The target is a bacterial aminotransferase of the DegT/DnrJ/EryC1/StrS family: MNVPLSSQWIDASDEQAILEVLRSDHLSLGPRLPEFEEGLAHVAEVAHGVAVNSGTSALHLIVRSLGLKEGDEVVTTPFSFIASSNCLLFERVKPVFVDIRPDTYNIDPTRIAAAITKRTKAVLAVDAFGQPAELDAIESIARQHNLQLIEDSCESLGSEWKGRRCGGWGAAGAFAFYPNKQITTGEGGCVVTQSDDIAALCRSMRNQGRGETGEWLEHERLGYNYRISDISCALGTSQLRRLDNIIELRGEAAGRYNALLKDAPEVITQTILPDVTRMSWFVYVIRLADQFTRADRDWLIGWLADHGIQSRPYFTPIHLQPFYVRKFGYKPGDFPITEHVSARTIALPFFTMIRPEQQQEVVASLKDGLATRAREVAP

The starting design is a 64-residue minibinder: MALFEDDDEFAEDFIELLELEIREAEELGDDGLLAEARNEFEMQTEALPRYLAERRRRRRRRRS

Modelled complex:
Amino acid sequence: MNVPLSSQWIDASDEQAILEVLRSDHLSLGPRLPEFEEGLAHVAEVAHGVAVNSGTSALHLIVRSLGLKEGDEVVTTPFSFIASSNCLLFERVKPVFVDIRPDTYNIDPTRIAAAITKRTKAVLAVDAFGQPAELDAIESIARQHNLQLIEDSCESLGSEWKGRRCGGWGAAGAFAFYPNKQITTGEGGCVVTQSDDIAALCRSMRNQGRGETGEWLEHERLGYNYRISDISCALGTSQLRRLDNIIELRGEAAGRYNALLKDAPEVITQTILPDVTRMSWFVYVIRLADQFTRADRDWLIGWLADHGIQSRPYFTPIHLQPFYVRKFGYKPGDFPITEHVSARTIALPFFTMIRPEQQQEVVASLKDGLATRAREVAP
Amino acid sequence: MALFEDDDEFAEDFIELLELEIREAEELGDDGLLAEARNEFEMQTEALPRYLAERRRRRRRRRS
Repeated sequence: MNVPLSSQWIDASDEQAILEVLRSDHLSLGPRLPEFEEGLAHVAEVAHGVAVNSGTSALHLIVRSLGLKEGDEVVTTPFSFIASSNCLLFERVKPVFVDIRPDTYNIDPTRIAAAITKRTKAVLAVDAFGQPAELDAIESIARQHNLQLIEDSCESLGSEWKGRRCGGWGAAGAFAFYPNKQITTGEGGCVVTQSDDIAALCRSMRNQGRGETGEWLEHERLGYNYRISDISCALGTSQLRRLDNIIELRGEAAGRYNALLKDAPEVITQTILPDVTRMSWFVYVIRLADQFTRADRDWLIGWLADHGIQSRPYFTPIHLQPFYVRKFGYKPGDFPITEHVSARTIALPFFTMIRPEQQQEVVASLKDGLATRAREVAP
Repeated sequence: MALFEDDDEFAEDFIELLELEIREAEELGDDGLLAEARNEFEMQTEALPRYLAERRRRRRRRRS
């Protein structure tokens, strides 16, 4: 049986929504963009959504809308997809890393204050794998130090921390809608914010083409066009109508993995904190127990692939990426919790319509692989 | 404190950062993110000569 890492769920209602746009009197200029934006603002429980062509574009617009510039520092996690940090460097803003919790993989808020300097202007919190960061603690620290909070919610659409929706914390949040996300527009993203000013700036910058207004725009917007199509927005609106069902189904799939892995001491599942009042699972990431090495983890990914099961290492630490080592001089040992976790994590096949039989096959192969590896490395 | 020494270093590093996004998207097996990262790389590499020329003009104006 071949089990892919991800698979989008497209149904007849999604197809009908796209056909309605194609058949309308206003093929490309209908009301689909503001409909999608209103739906996303509602999910985040804020006043504004600004839909854009990607999650990475959304992050970049937030950085620009806050006026972050060269000389400024932003505190963030080294355990994320690299774009969460790169969006800062594109505006010549320095990322300052803070280590993670070993159980949730999100930034450890107790470590943030020590990283703050007179140059610090913001904290960028990533909601890893769909689990909210400890957003109230982070927001409190940011307020105490006159910092902005940016929430990277590209993985957490619909999650809640202490009854409050992800994306709605701090100054602004970002969502993404790739095929492996909770909902998809193919490619797409959104800025969500309570601020009229941030929304207005993001809308203005989204609509500006490359080279349209002057020297600073061309330098700071190398080749950008952040608009999203009405067709993509129609798909997104249709997908949003099913969001609660999608989250419920993904929760059931995650629960099945937790149950299947309960008797496997070699595997540690992600801890979900009790203050997470809604969990919108993006991916299902396991961690191998402490006795395993990176070589064991890589071997096991290869084992699963040989048995028709796709899996991936989530994430290589950002601080150890070649650019960051060269530019900032980071070394092994600088963020020991991130480094330990990243050597042992595996993203298993996970998507809304995954069948229980597929999950049983994944876990059976995983357990077989662990046993096989133990025999191969035994003296 | 200077994060980048000059505009040429920034431009080179900007492209390297986009290449790392492509590489990580491939490693993660995220085809949507990979397609987007490749599109961004192509767009920005096309724009780069214009960016560098404009920054050189800005420096010359400041020196006069």

The binder lays two helices across the site. Helix 1 covers a largely hydrophobic strip formed by target Phe81, Ile82, Asn86, Leu89, Phe90 and Phe323, bordered by the basic Arg92, Arg326 and Lys327. Helix 2 runs past target Tyr178 and Ser54 toward Tyr224 and Leu222. All structures and binding outcomes here come from computation, and none is measured. Each mutant carries substitutions in the binder and is compared with its parent, the current lead, which at first is the starting design.

The substitution p.Leu28Met is predicted to leave binding about the same. At the end of helix 1, methionine lies against target Phe81, Tyr314 and Phe315 as leucine does, although a backbone hydrogen bond to Tyr314 disappears. This aromatic patch seems to accept either hydrophobic side chain, and leucine stays.

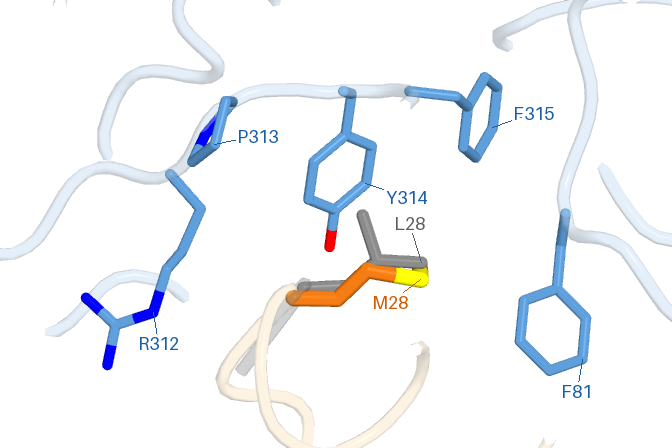
The p.Leu28Met site, with the old side chain gray, the new one orange, and target residues including Phe81, Tyr314 and Phe315 blue. Each close-up shows one of several predicted models, with close polar atoms joined by dashes; the text counts only contacts that most of the models share.

The p.Glu21Asp mutant is expected to be a much weaker binder. In helix 1, glutamate rests against target Ile82, Ala83 and Asn86 and hydrogen-bonds to Asn86, whereas aspartate keeps only the hydrogen bond. Since the charge is unchanged, the likely cause is the reach lost with one methylene group.

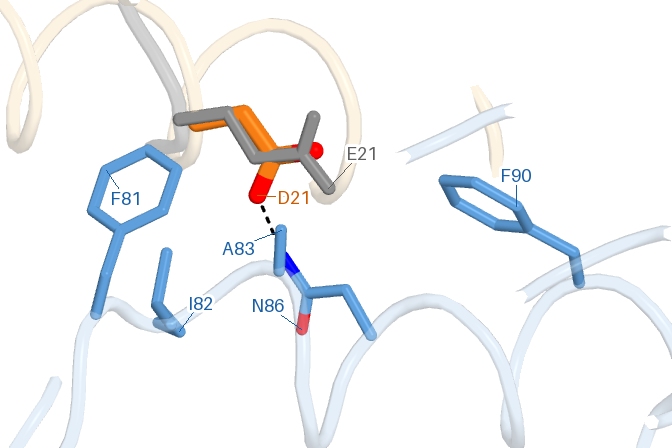
The p.Glu21Asp substitution beside target Ile82, Ala83 and Asn86.

Combining p.Glu16Arg, p.Glu27Pro and p.Met43Phe is predicted to diminish binding sharply. The mutant cannot be placed reliably on the target, so its contacts are unknown. In the current lead, Glu16 forms a salt bridge with target Arg326, Glu27 hydrogen-bonds to target Arg312 and Thr316, and Met43 touches target Tyr224. Charge repulsion, a proline distorting helix 1 and a bulky ring on helix 2 are all plausible causes.

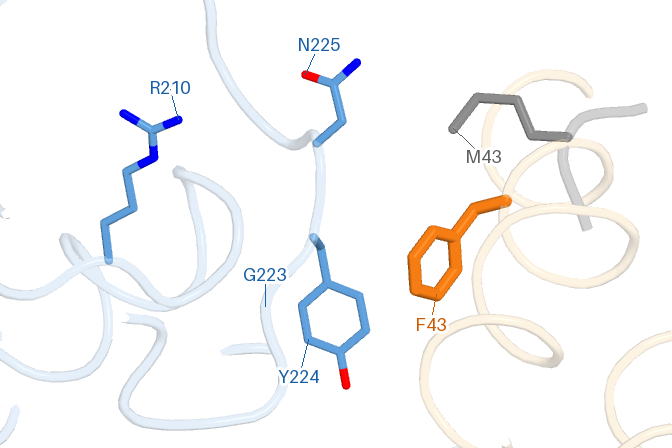
The p.Met43Phe substitution with target Arg210, Gly223, Tyr224 and Asn225.

A mutant carrying p.Glu21Met, p.Gly32Ala and p.Met43Trp underperforms in silico. Binder Met21 preserves glutamate's packing but loses the hydrogen bond to target Asn86. In helix 2, Ala32 meets target Asn180, where glycine only grazes the surface, and Trp43 trades target Tyr224 for Asn53 and Ser54. The whole binder shifts, and no single substitution can be blamed.

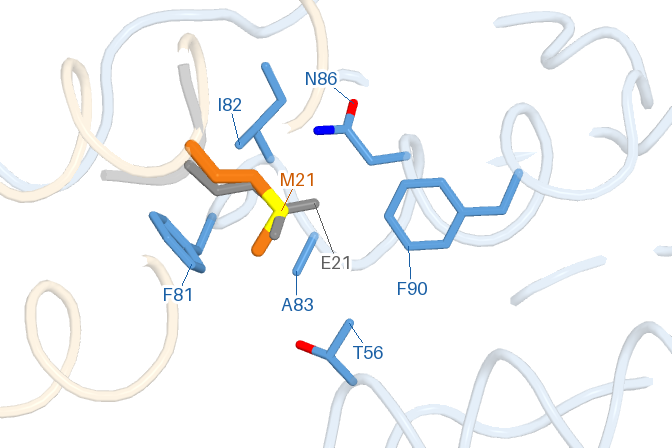
The p.Glu21Met substitution near target Ile82, Ala83 and Asn86.

With p.Phe14His, the design is expected to be a stronger binder. This helix 1 position keeps its contact with target Phe90 but releases Leu222. The binder settles differently, bringing its Asp30, Glu36 and Glu40 against target Tyr178, Glu187 and Thr56, respectively. The smaller, more polar ring may help by permitting that adjustment. This mutant becomes the current lead.

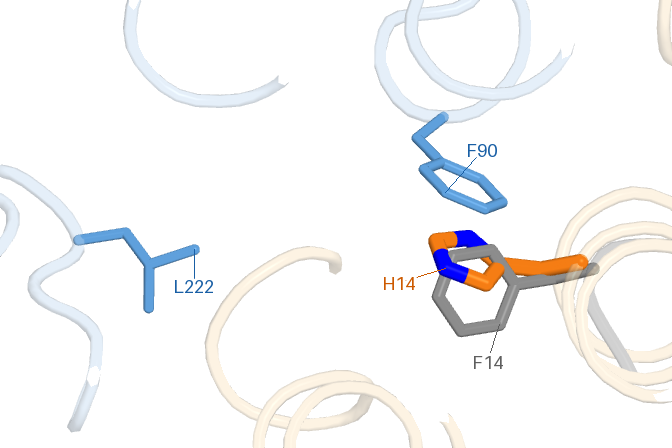
The p.Phe14His substitution with target Phe90 and Leu222.

The p.Glu21Gln mutant performs about as well as the current lead in silico. Glutamine retains the hydrogen bond to target Asn86 and the packing against Ile82 and Ala83, while also bonding to Thr56 and touching Phe81. Set beside the aspartate result, this suggests that length matters more than charge here. Glutamate is retained.

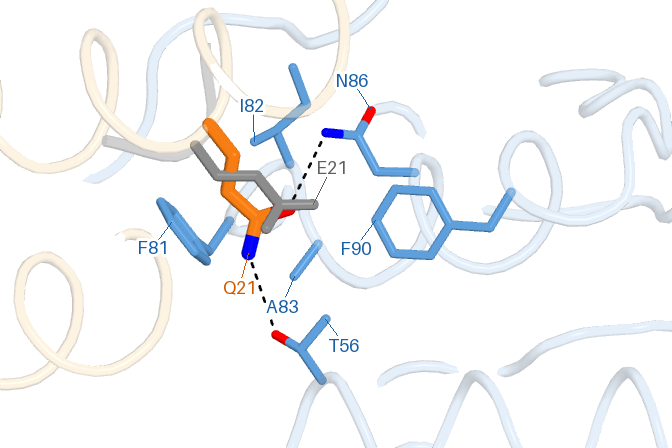
The p.Glu21Gln substitution among target Thr56, Phe81, Ile82 and Asn86.

Together, p.Phe4Thr, p.Glu21Gln and p.Arg50Gly are predicted to diminish binding. In the binder's N-terminal loop, Phe4 lies against target Arg92 and Lys327; threonine finds no lasting contact, and neighboring Leu3 loses contacts too. In helix 2, glycine gives up arginine's packing against target Leu222 and its hydrogen bond to the Gly223 backbone. Because p.Glu21Gln alone is neutral, the cost probably comes from one or both of its companions.

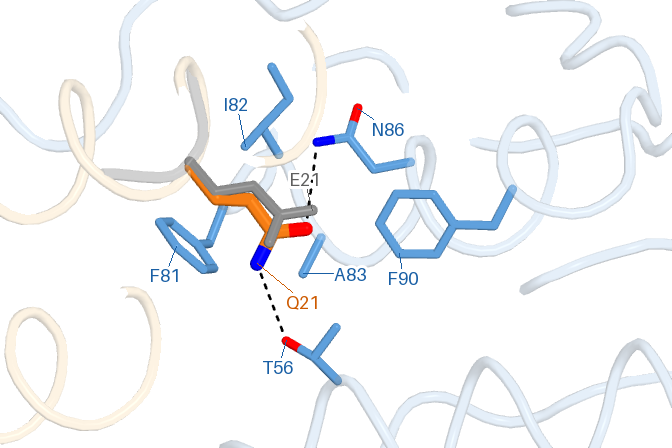
The p.Glu21Gln site in the triple mutant, with target Thr56, Ile82 and Asn86.

On its own, p.Tyr51Ala underperforms in silico. The helix 2 tyrosine leans on target Leu222, with which alanine holds no stable contact. Nearby binder Glu54 also loses its salt bridge to target Arg64 and its hold on Leu222, so in this setting the ring may steady the end of the helix.

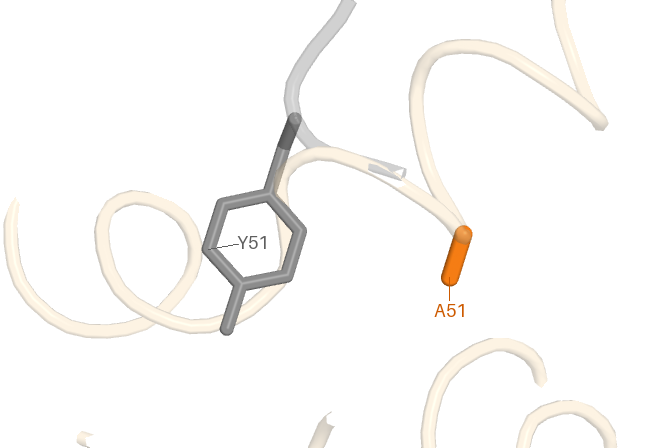
The p.Tyr51Ala site, with the old binder overlaid on the new pose and no target residue near enough to draw.

The substitution p.Met43Ile is predicted to diminish binding greatly. Both side chains touch target Tyr226, so the local contact does not explain the result. Farther off, binder Asp30 and Leu33 lose their packing against target Tyr178, hinting that the β-branched isoleucine changes how helix 2 sits in this background.

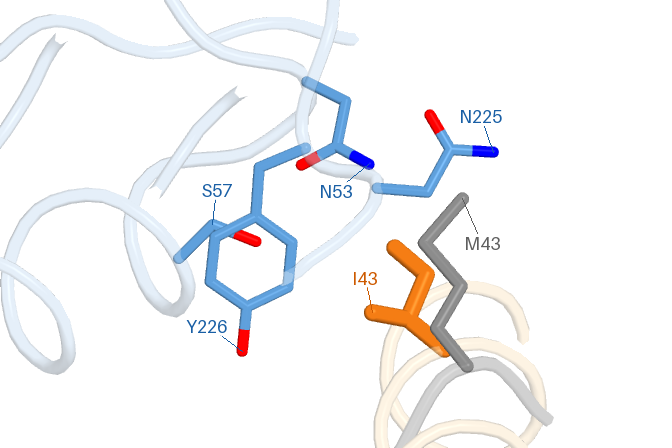
The p.Met43Ile substitution with target Asn53, Ser57, Asn225 and Tyr226.

Pairing p.Phe4Thr with p.Met43Ile gives what is expected to be a weaker binder. The N-terminal loop again loses packing against target Arg92, Lys94 and Lys327. The pose shifts, binder Ile43 reaches target Asn53 as well as Tyr226, and binder Asp6 gains a salt bridge to target Arg92. These gains may be why the setback is milder than with p.Met43Ile alone.

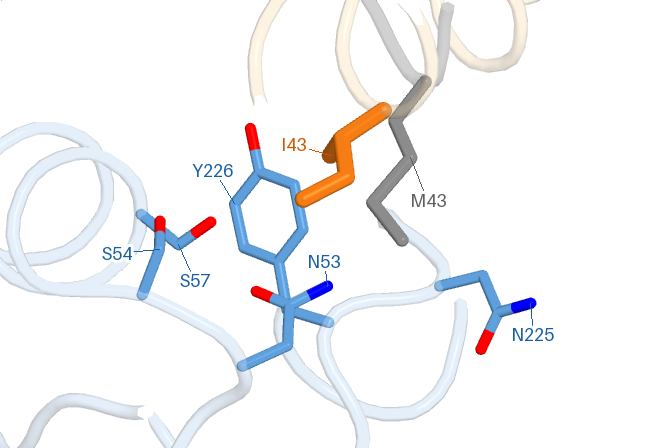
The p.Met43Ile site in the double mutant, with target Asn53, Ser54 and Tyr226.

The mutant pairing p.Glu40Phe with p.Met43Ile outperforms the current lead in silico. In helix 2, phenylalanine gives up glutamate's hydrogen bonds to target Ser57 and Tyr226, but still lies against Thr56 and Tyr226 and now reaches Phe90. A turn along, binder Ile43 touches target Tyr224 in addition to Tyr226. Since isoleucine alone fares poorly, the phenylalanine appears to make the difference, perhaps by completing a hydrophobic cluster with the target's rings. Both substitutions are carried forward.

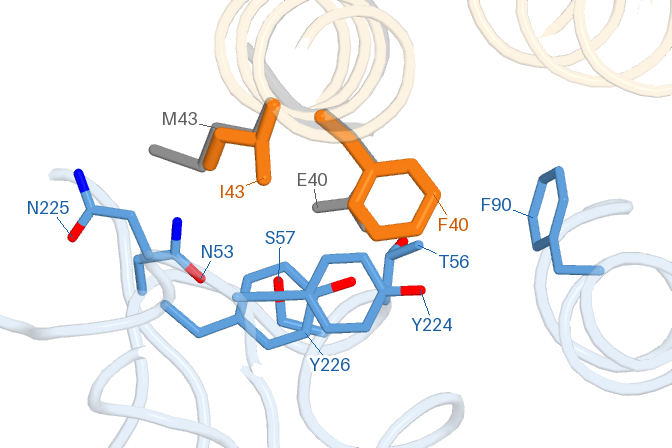
The p.Glu40Phe and p.Met43Ile substitutions with target Thr56, Phe90, Tyr224 and Tyr226.

Introducing p.Met1Glu, p.Leu20Ala and p.Tyr51Ala is predicted to boost binding. Binder Glu1 just brushes target Arg119, whereas methionine has no settled partner. Ala20 in helix 1 keeps only a trace of leucine's contact with target Ile82 and Gln321. Binder Ala51 loses tyrosine's hydrogen bond to target Glu91 and merely skims Leu222 and Tyr224. Although binder Glu24 regains a hydrogen bond to the target Ile82 backbone, the contacts do not readily explain the gain, especially as p.Tyr51Ala is unfavorable in the earlier lead. All three substitutions join the current lead.

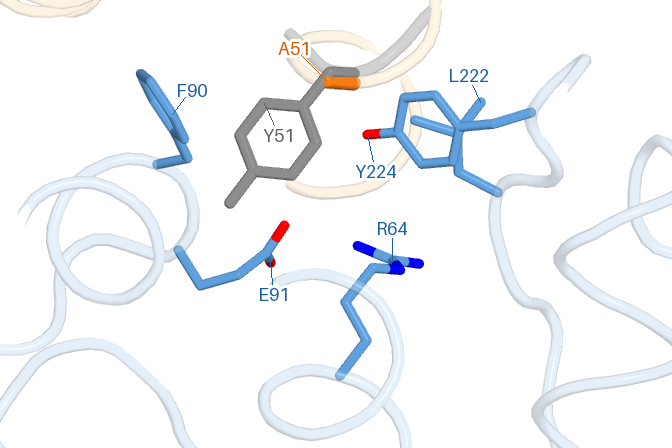
The p.Tyr51Ala substitution near target Glu91, Leu222 and Tyr224.

No appreciable change in binding is predicted for p.Asp13His. In helix 1, histidine stays against target Phe323 but lacks aspartate's salt bridges to Arg326 and Lys327. Those bridges may be dispensable because binder Glu16 and Glu9 engage the same basic residues. Aspartate stays.

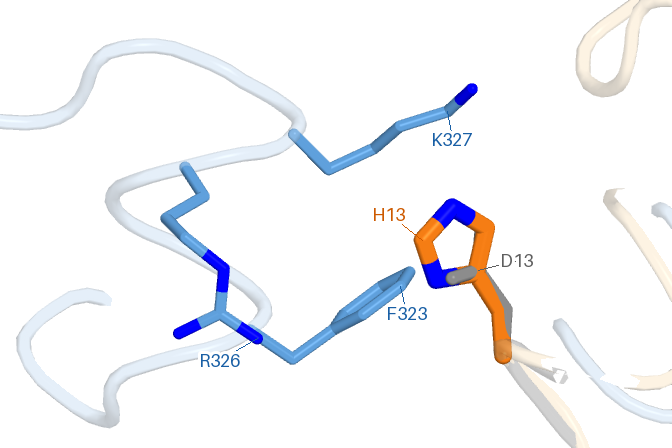
The p.Asp13His substitution with target Phe323, Arg326 and Lys327.

The p.Leu33Trp mutant underperforms by a wide margin in silico. Near the start of helix 2, tryptophan touches target Phe81 and Tyr178, just as leucine does. Around it, however, binder Asp30 loses target Tyr178, binder Glu24 loses its bond to target Gln321, and binder Glu36 finds new hydrogen bonds. The large indole may crowd a space better suited to leucine.

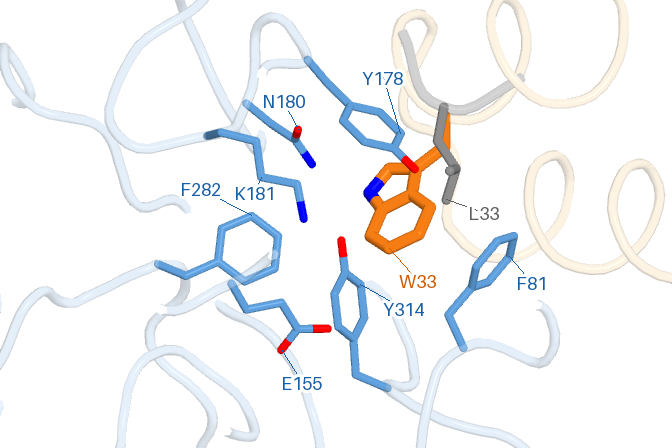
The p.Leu33Trp substitution among target Phe81, Tyr178, Asn180 and Tyr314.

With p.Glu9Trp and p.Glu36Gln, the mutant is expected to be a far weaker binder. Early in helix 1, tryptophan replaces a salt bridge to target Lys327 with simple packing, while binder Asp7 loses its bridge to target Arg92 and binder Phe10 leaves target Phe90. In helix 2, Gln36 still lies against target Ser54, Tyr178 and Glu187. It removes a close approach of like charges with Glu187, but loses the hydrogen bond to the target Gly188 backbone. Either substitution could be responsible, and neither is kept.

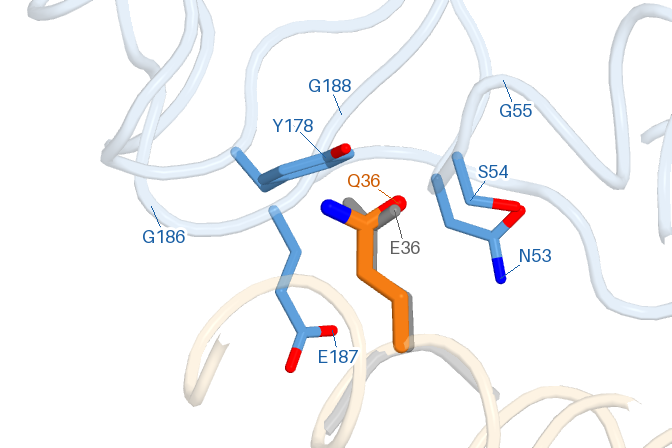
The p.Glu36Gln substitution with target Ser54, Tyr178, Glu187 and Gly188.

The best design carries p.Met1Glu, p.Phe14His, p.Leu20Ala, p.Glu40Phe, p.Met43Ile and p.Tyr51Ala, and it far outperforms the starting design in silico, with a confidently predicted interface. Its sequence is: EALFEDDDEFAEDHIELLEAEIREAEELGDDGLLAEARNFFEIQTEALPRALAERRRRRRRRRS

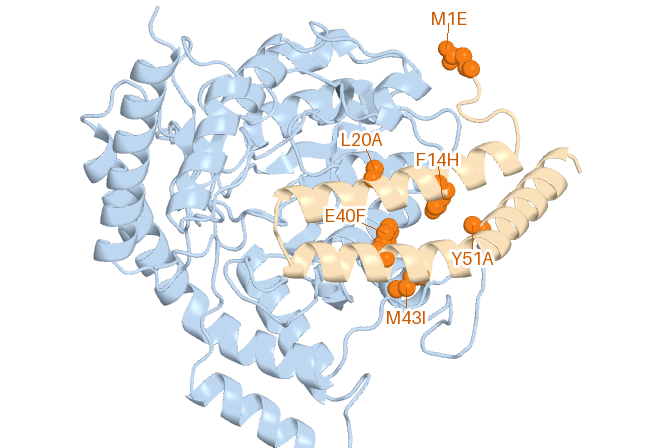
The final complex, with the target pale blue, the binder pale orange, and side chains that differ from the start as orange spheres.

For this target, the predictions favor a binder that covers the aromatic surface with closely fitting side chains. On helix 1, Phe10, His14, Leu17 and Leu18 surround target Phe90, with histidine preferred to phenylalanine at 14. Position 21 calls for a long polar residue, glutamate or glutamine, that reaches target Ile82 and Ala83 while bonding to Asn86. Position 28 accepts leucine or methionine. On helix 2, the favored set is leucine at 33, against target Phe81 and Tyr178, and phenylalanine at 40 together with isoleucine at 43, against target Phe90, Tyr224 and Tyr226.

The best design also keeps acidic residues facing the target's basic rim, though the charge at binder position 13 appears optional. Retaining binder Phe4, Glu9, Glu36 and Arg50 is prudent, but rests only on combined substitutions, as does the case for alanine at 20 and 51. The predictions argue against a shortened side chain at 21, tryptophan at 33, and isoleucine at 43 without phenylalanine at 40.